# Reading a Helical Binder Against a Chorismate Mutase Domain

## The target and its site

The target is a chorismate mutase domain-containing protein from Dactylosporangium. Chorismate mutases convert chorismate to prephenate.

Target sequence: MAAITMEQQPAADEHIAGLRNRIDEIDAALVALWKERAAISREVGATRVAAGGTRLVLSREREILERFSAELGADGTQLALLILRAGRGPL

The site combines helices and loops. Leucines (Leu56, Leu58, Leu65, Leu81, Leu84, Leu91) give it greasy patches, and between them sit arginines (Arg62, Arg85, Arg88) and glutamates (Glu61, Glu63, Glu66).

The binder is an 87-residue minibinder that meets this surface mainly with helix 1 and helix 4.

Starting binder sequence: SREERYREFLDALEAEIKEYLEEKYEKAKSEEEKAAVRKARKRLLEALRKAREDIGALKELIEVLKENYPKPFVLFIIQIAAEILAQ

Backbone model:
């Protein structure tokens, strides 16, 4: 038992390190997409205000919330609340 | 100003309520369902009118929203309101 566990631990550690490298890449992509999405959303709002409309279009935001909630459940709702806040910019 | 942001928020919410309930009215399959949508519309718009005149009435508006919208949207509205009022 102990000998088998010790012989397999270097391979498990290497596999875990590989998975962590992939997670790091995913985390970097998520941050980049978050920033890009927020910038685009703020530009949409600014464009709407410049054209005489409102900064917020809550029906659009409702649809986004529904999609994230349907795909990710309660965690999706929380995530959507955060990304929508980032996209509103300063109120 | 906070007052300007609050007014803009309520304007956006009014537009959303009208669009949402129009969708529900169009999908309604009976006169009973249509009557329920008309009643919800009246209640929501009256609560919104009160919230325009008195920010203290915002709590009542949120309660009527809870009766008519899924919880995620209500949480979203509470978040926006809190952001405006913290200014």

All structures, contacts and binding changes here are computed predictions that no experiment has confirmed. Each variant is compared with the working design, the best one so far.

## Helix 4 beside the target's arginines

Problem: Relative to the working design, is the Gln79→Asp, Glu83→Tyr variant a tighter or a looser binder?

Solution: Looser, by prediction, so the working design stays. Gln79 hydrogen-bonds to the target's Arg88, while Glu83 forms a salt bridge with Arg88 and packs against Arg85 and Leu91. Asp79 gains salt bridges to both arginines, but Tyr83 only grazes Gly89 and Pro90. The binder's Glu19, Glu23 and Gln87 also lose polar contacts. Losing the acid at 83 may outweigh the gain at 79, though the paired changes cannot be separated.

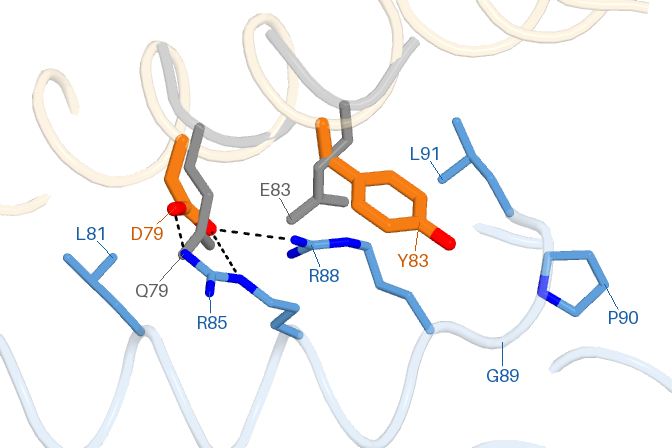
Gln79→Asp and Glu83→Tyr near target residues Arg85, Arg88 and Leu91, with the old side chains gray, the new ones orange and the target's residues blue. Each close-up shows one of several predicted models, with close polar atoms joined by dashes; the text follows the consensus of the predictions, so the two can differ.

Problem: How would Ile80→Ala change the binder's engagement with the target?

Solution: It is predicted to leave engagement about unchanged, and the change is not kept. Ile80 packs on Arg88; the smaller Ala80 just reaches Leu91. Elsewhere, the binder's Arg5 and Ile84 gain contacts with Leu91, while Glu23 and Gln79 lose theirs with Arg62 and Arg88. These gains and losses probably offset each other.

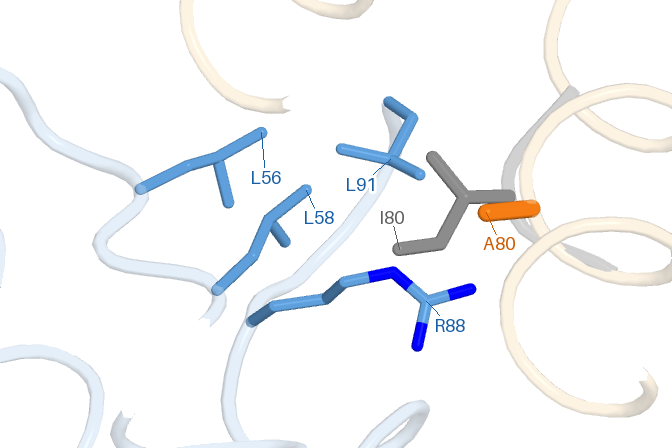
Ile80→Ala, with target residues Leu56, Leu58, Arg88 and Leu91.

## The start of helix 4, and helix 1 near Thr54

Problem: Is binding gained or reduced with Pro72→Arg?

Solution: Gained, according to the model, and Arg72 joins the working design. Pro72 packs on the target's Thr77. Arg72 instead packs on Leu65 and Glu66 and forms a salt bridge with Glu66. Pairing a positive side chain with this acid likely helps, even though the binder's Phe76 loses its packing on Leu65.

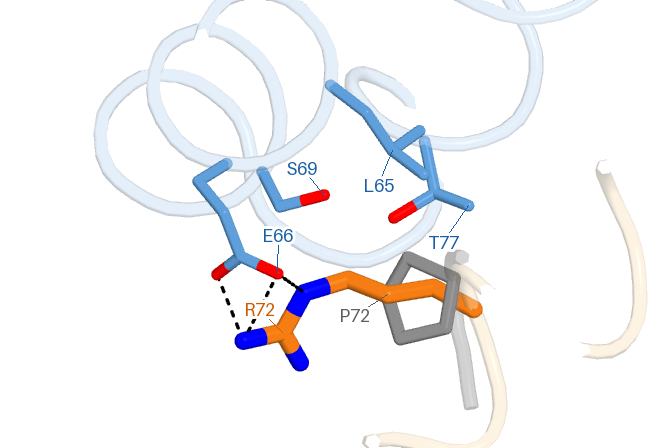
Pro72→Arg, with target residues Leu65, Glu66, Ser69 and Thr77.

Problem: Does pairing Glu8→Asp with Leu65→Met, both in the binder, reduce its affinity for the target?

Solution: No, predicted affinity increases, and both changes are carried forward. Glu8 has no steady target contact, and Asp8 comes only marginally close to Thr54. The binder's residue 65 touches nothing on the target before or after. Ala12 gains packing on Thr54, Arg72 on Thr77 and Phe73 on the target's Leu65. The contacts at the changed positions do not explain the gain, nor show which change matters.

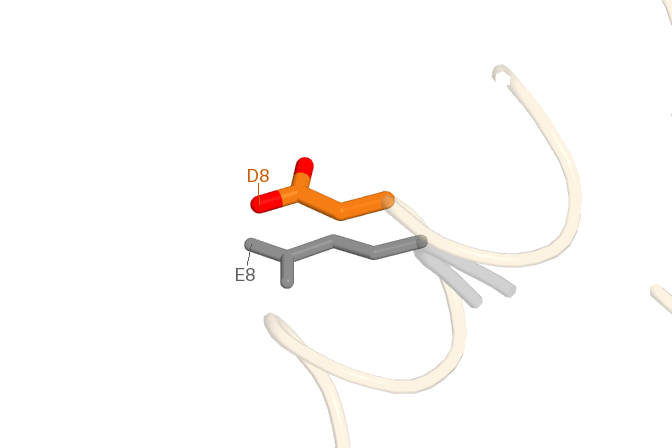
Glu8→Asp on helix 1, with no target residue close enough to be drawn.

Problem: What does Arg72→Pro do to binding?

Solution: It weakens binding in the prediction, so Arg72 stays. Arg72 packs on Leu65, Ser69 and Thr77 and pairs with Glu66; Pro72 keeps only the packing on Leu65 and Thr77. Ala12 also loses Thr54, and Glu19 no longer sits near the like-charged Glu63. The lost salt bridge is the likeliest reason, since proline has no charge to offer Glu66.

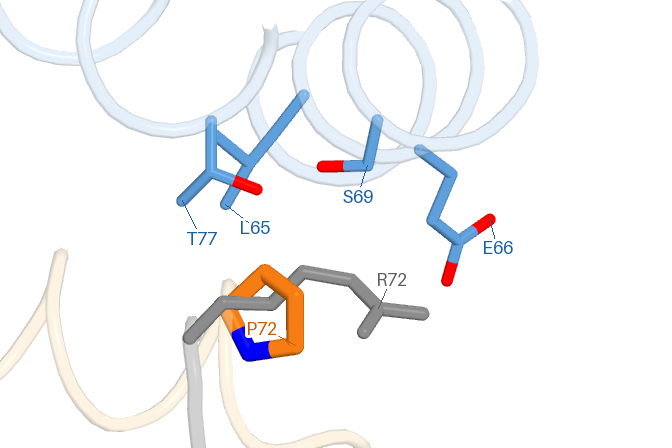
Arg72→Pro, with target residues Leu65, Glu66, Ser69 and Thr77.

## The middle and end of helix 4

Problem: Relative to the working design, is the Phe76→Asn variant a tighter or a looser binder?

Solution: Tighter, the model predicts, and Asn76 is kept. Phe76 packs on Leu58, Glu61, Leu81 and Leu84. Asn76 hydrogen-bonds to Glu61 and Arg88 while packing on Leu65 and Leu81. Phe73 shifts its packing from Leu65 to Leu58, and Gln79 gains Arg85. A polar side chain probably suits this charged pair better than an aromatic ring does.

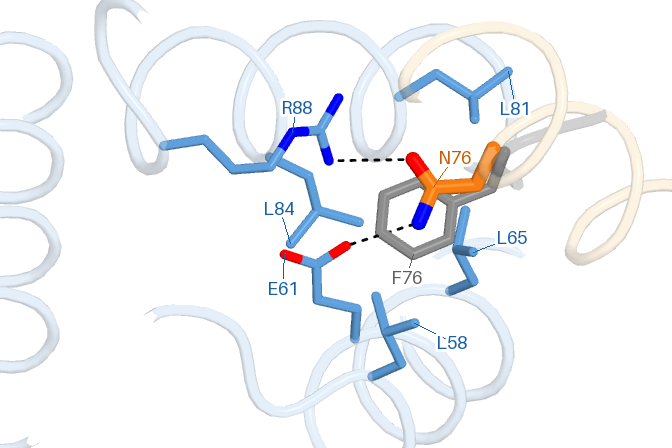
Phe76→Asn, with target residues Leu58, Glu61, Leu65, Leu81, Leu84 and Arg88.

Problem: How would Ile84→Leu change the binder's engagement with the target?

Solution: Predicted engagement is about the same, and Ile84 stays. Both side chains pack on Leu91. They are similar in size and equally nonpolar, which likely explains the small effect.

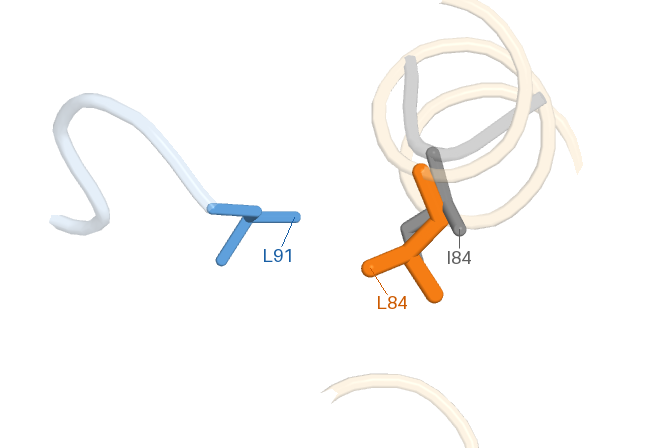
Ile84→Leu beside the target's Leu91.

Problem: Is binding gained or reduced with Gln79→Tyr?

Solution: Neither; predicted binding is about level, and Gln79 remains. Gln79 packs on Arg85, whereas Tyr79 packs on Leu81. Arg72 gains packing on Glu66 and a hydrogen bond to Ser69, and Glu83 gains Leu91. In exchange, Glu16 loses packing on Arg62 and Ile80 loses Leu56. The new contacts seem to replace the old without adding much.

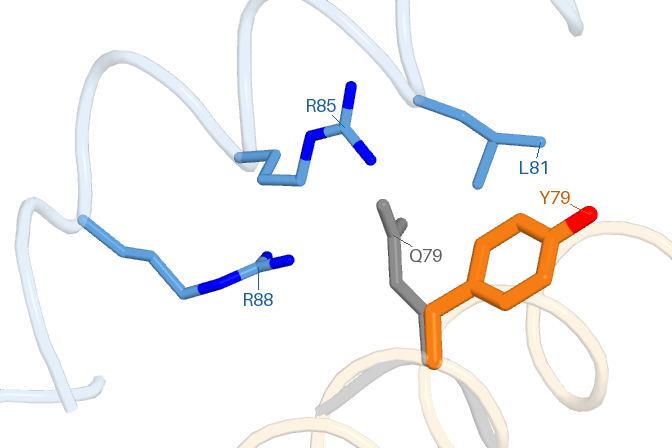
Gln79→Tyr, with target residues Leu81, Arg85 and Arg88.

Problem: Does Ile80→Ala, now on the updated working design, reduce affinity for the target?

Solution: No, predicted affinity seems steady, and Ile80 stays. Ile80 packs on Leu56 and Arg88; Ala80 keeps only Arg88. Asp8 gains packing on Thr54 and a hydrogen bond to the backbone of Arg55, and the binder's Leu75 gains Leu81, while Arg72 loses Leu65. The smaller side chain gives up contact, but the gains elsewhere may compensate.

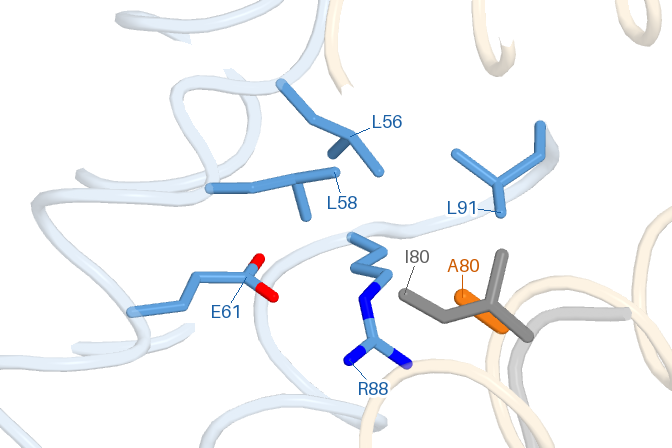
Ile80→Ala in the updated design, with target residues Leu56, Leu58, Glu61, Arg88 and Leu91.

Problem: What does Glu83→Tyr do to binding when made alone?

Solution: It weakens predicted binding severely, so Glu83 stays. Glu83 packs on Arg85 and forms a salt bridge with it. Tyr83 hydrogen-bonds to Gln78 and packs on Leu81 and Leu82, but the whole binder shifts. Asp8 and Asn76 pick up Arg55 and Arg62, while Glu16 loses Leu58, Ser59 and Arg62. Removing a negative charge from beside the arginines is a plausible cause.

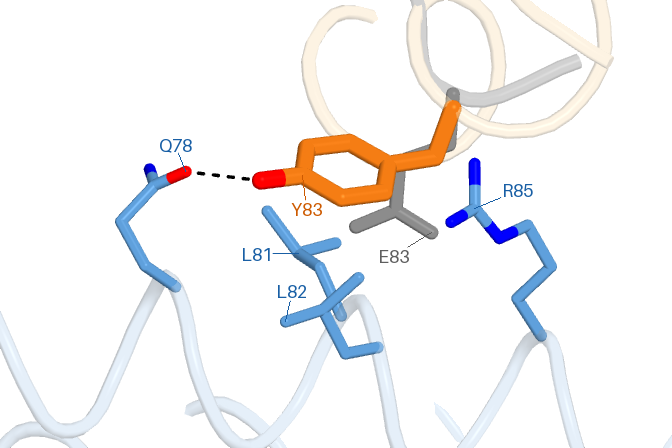
Glu83→Tyr, with the old binder laid onto the new pose and target residues Gln78, Leu81, Leu82 and Arg85.

## Helix 1 over Leu58 and Ser59

Problem: Relative to the working design, is the Glu19→Asp, Gln79→Glu variant a tighter or a looser binder?

Solution: Neither; predicted affinity about matches, and neither change is kept. Glu19 hydrogen-bonds to Ser59 but sits near the like-charged Glu63; the shorter Asp19 barely meets Ser59. Gln79 packs on Arg85, while Glu79 makes only marginal contact with Leu81, Arg85 and Arg88. Glu83 gains packing on Leu91 and a hydrogen bond to its backbone, which may offset the losses.

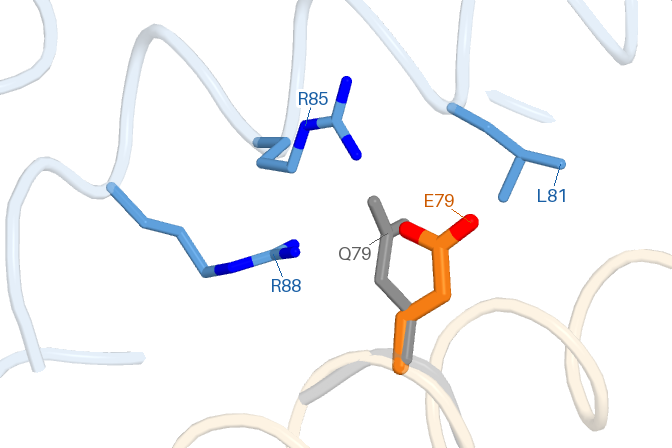
Gln79→Glu, with target residues Leu81, Arg85 and Arg88.

Problem: How would Phe9→Val together with Glu19→Met change the binder's engagement with the target?

Solution: Engagement is predicted to weaken greatly, and the working design stands. Phe9 packs on Leu58, and Glu19 hydrogen-bonds to Ser59. The model cannot place this variant reliably, so its new contacts cannot be read. Val9 is smaller and Met19 lacks the acid, so either loss could contribute; the pair does not say which.

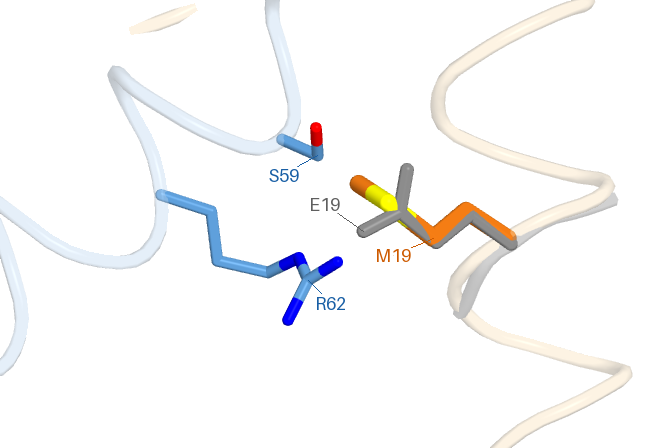
Glu19→Met, with the variant laid onto the earlier design's pose and target residues Ser59 and Arg62.

## The edges of the interface

Problem: Is binding gained or reduced with Arg5→Val?

Solution: Gained, by prediction, and Val5 enters the working design. Arg5 packs on Leu91 and hydrogen-bonds to its backbone; Val5 keeps only the packing. Asp8 gains packing on Thr54 and Arg55 and a hydrogen bond to Arg55's backbone, while Tyr69, Ile80 and Ile84 each lose a contact. A compact nonpolar side chain may simply suit Leu91 better.

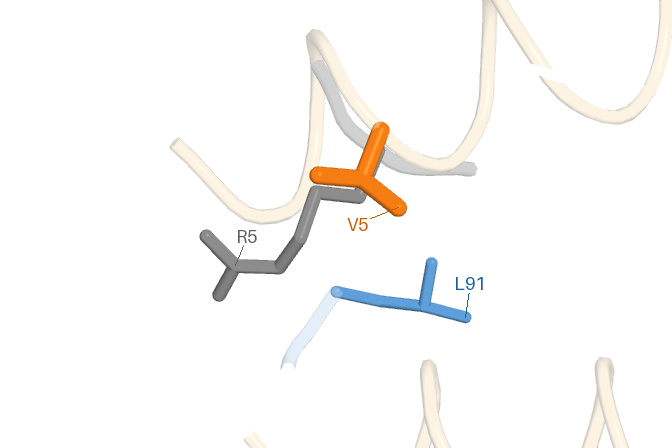
Arg5→Val beside the target's Leu91.

Problem: Does Glu23→Ser reduce the binder's affinity for the target?

Solution: No, predicted affinity is roughly steady, and Glu23 stays. Glu23 forms a salt bridge with Arg62; Ser23 has no steady contact. That bridge probably contributes little, perhaps because Glu16 also pairs with Arg62.

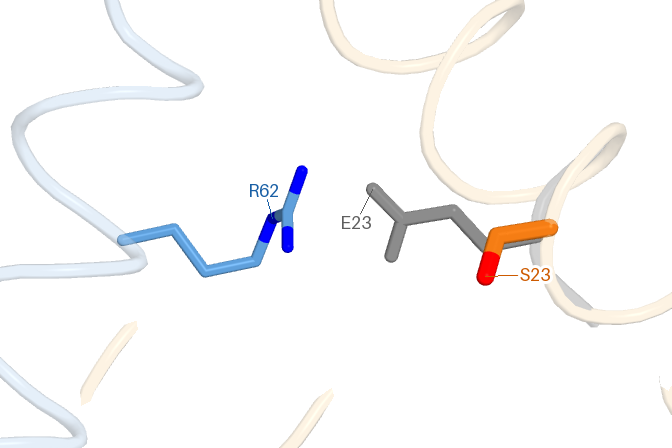
Glu23→Ser near the target's Arg62.

Problem: What does Ile84→Pro do to binding?

Solution: It weakens predicted binding drastically, and Ile84 stays. Ile84 only brushes Leu91, and Pro84 only brushes Arg88, so local contacts cannot account for the drop. The binder shifts, and Asp8 trades its hydrogen bonds to the backbones of Arg55 and Leu56 for a salt bridge with Arg55. Proline fits poorly within a helix, which may be the cause.

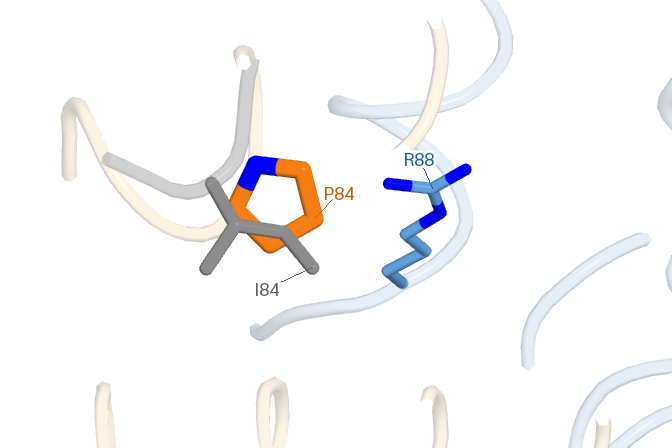
Ile84→Pro, with the old binder laid onto the new pose and the target's Arg88.

Problem: Relative to the working design, is the Glu23→Ile variant a tighter or a looser binder?

Solution: Neither; the prediction puts them about level, and Glu23 stays. Ile23, like Ser23, makes no steady contact in place of the salt bridge with Arg62. Position 23 appears to tolerate either kind of side chain.

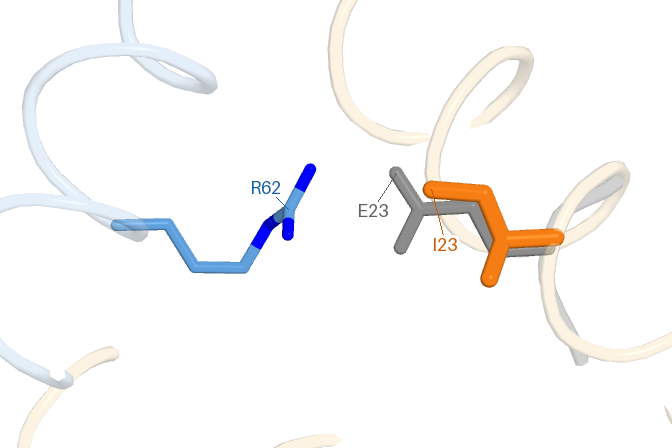
Glu23→Ile near the target's Arg62.

## The final design and what this target wants

The best design carries Arg5→Val, Glu8→Asp, Leu65→Met, Pro72→Arg and Phe76→Asn. It is predicted to bind far more tightly than the start.

Final binder sequence: SREEVYRDFLDALEAEIKEYLEEKYEKAKSEEEKAAVRKARKRLLEALRKAREDIGALKELIEVMKENYPKRFVLNIIQIAAEILAQ

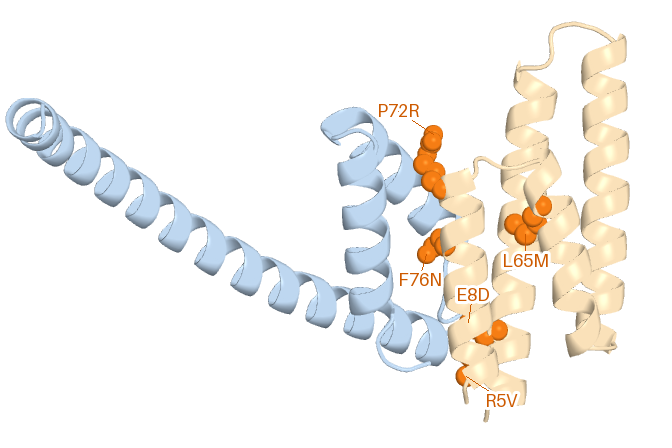
The whole final complex, with the target pale blue, the binder pale orange and the side chains that differ from the start shown as orange spheres.

On helix 4, the predictions favor matching the target's charges. Position 72 wants a positive side chain for Glu66, position 76 a small polar one between Glu61 and Arg88, and position 83 an acid facing Arg85 and Arg88. Avoid tyrosine at 83. At 84, isoleucine and leucine serve equally, but proline should be avoided.

On helix 1, position 5 favors a compact nonpolar side chain against Leu91. Keeping Phe9 over Leu58 and Glu19 by Ser59 is prudent, though their joint replacement leaves each one's importance open. Aspartate at 8 came with a gain, but alongside the change at 65, so its own share is unknown.

Positions 23 and 80 look tolerant, as does 79 for tyrosine, so they offer room for other needs. The broader lesson is that a lost contact is not always a lost advantage: what matters is whether the remaining side chains still suit the target's charges and leucines.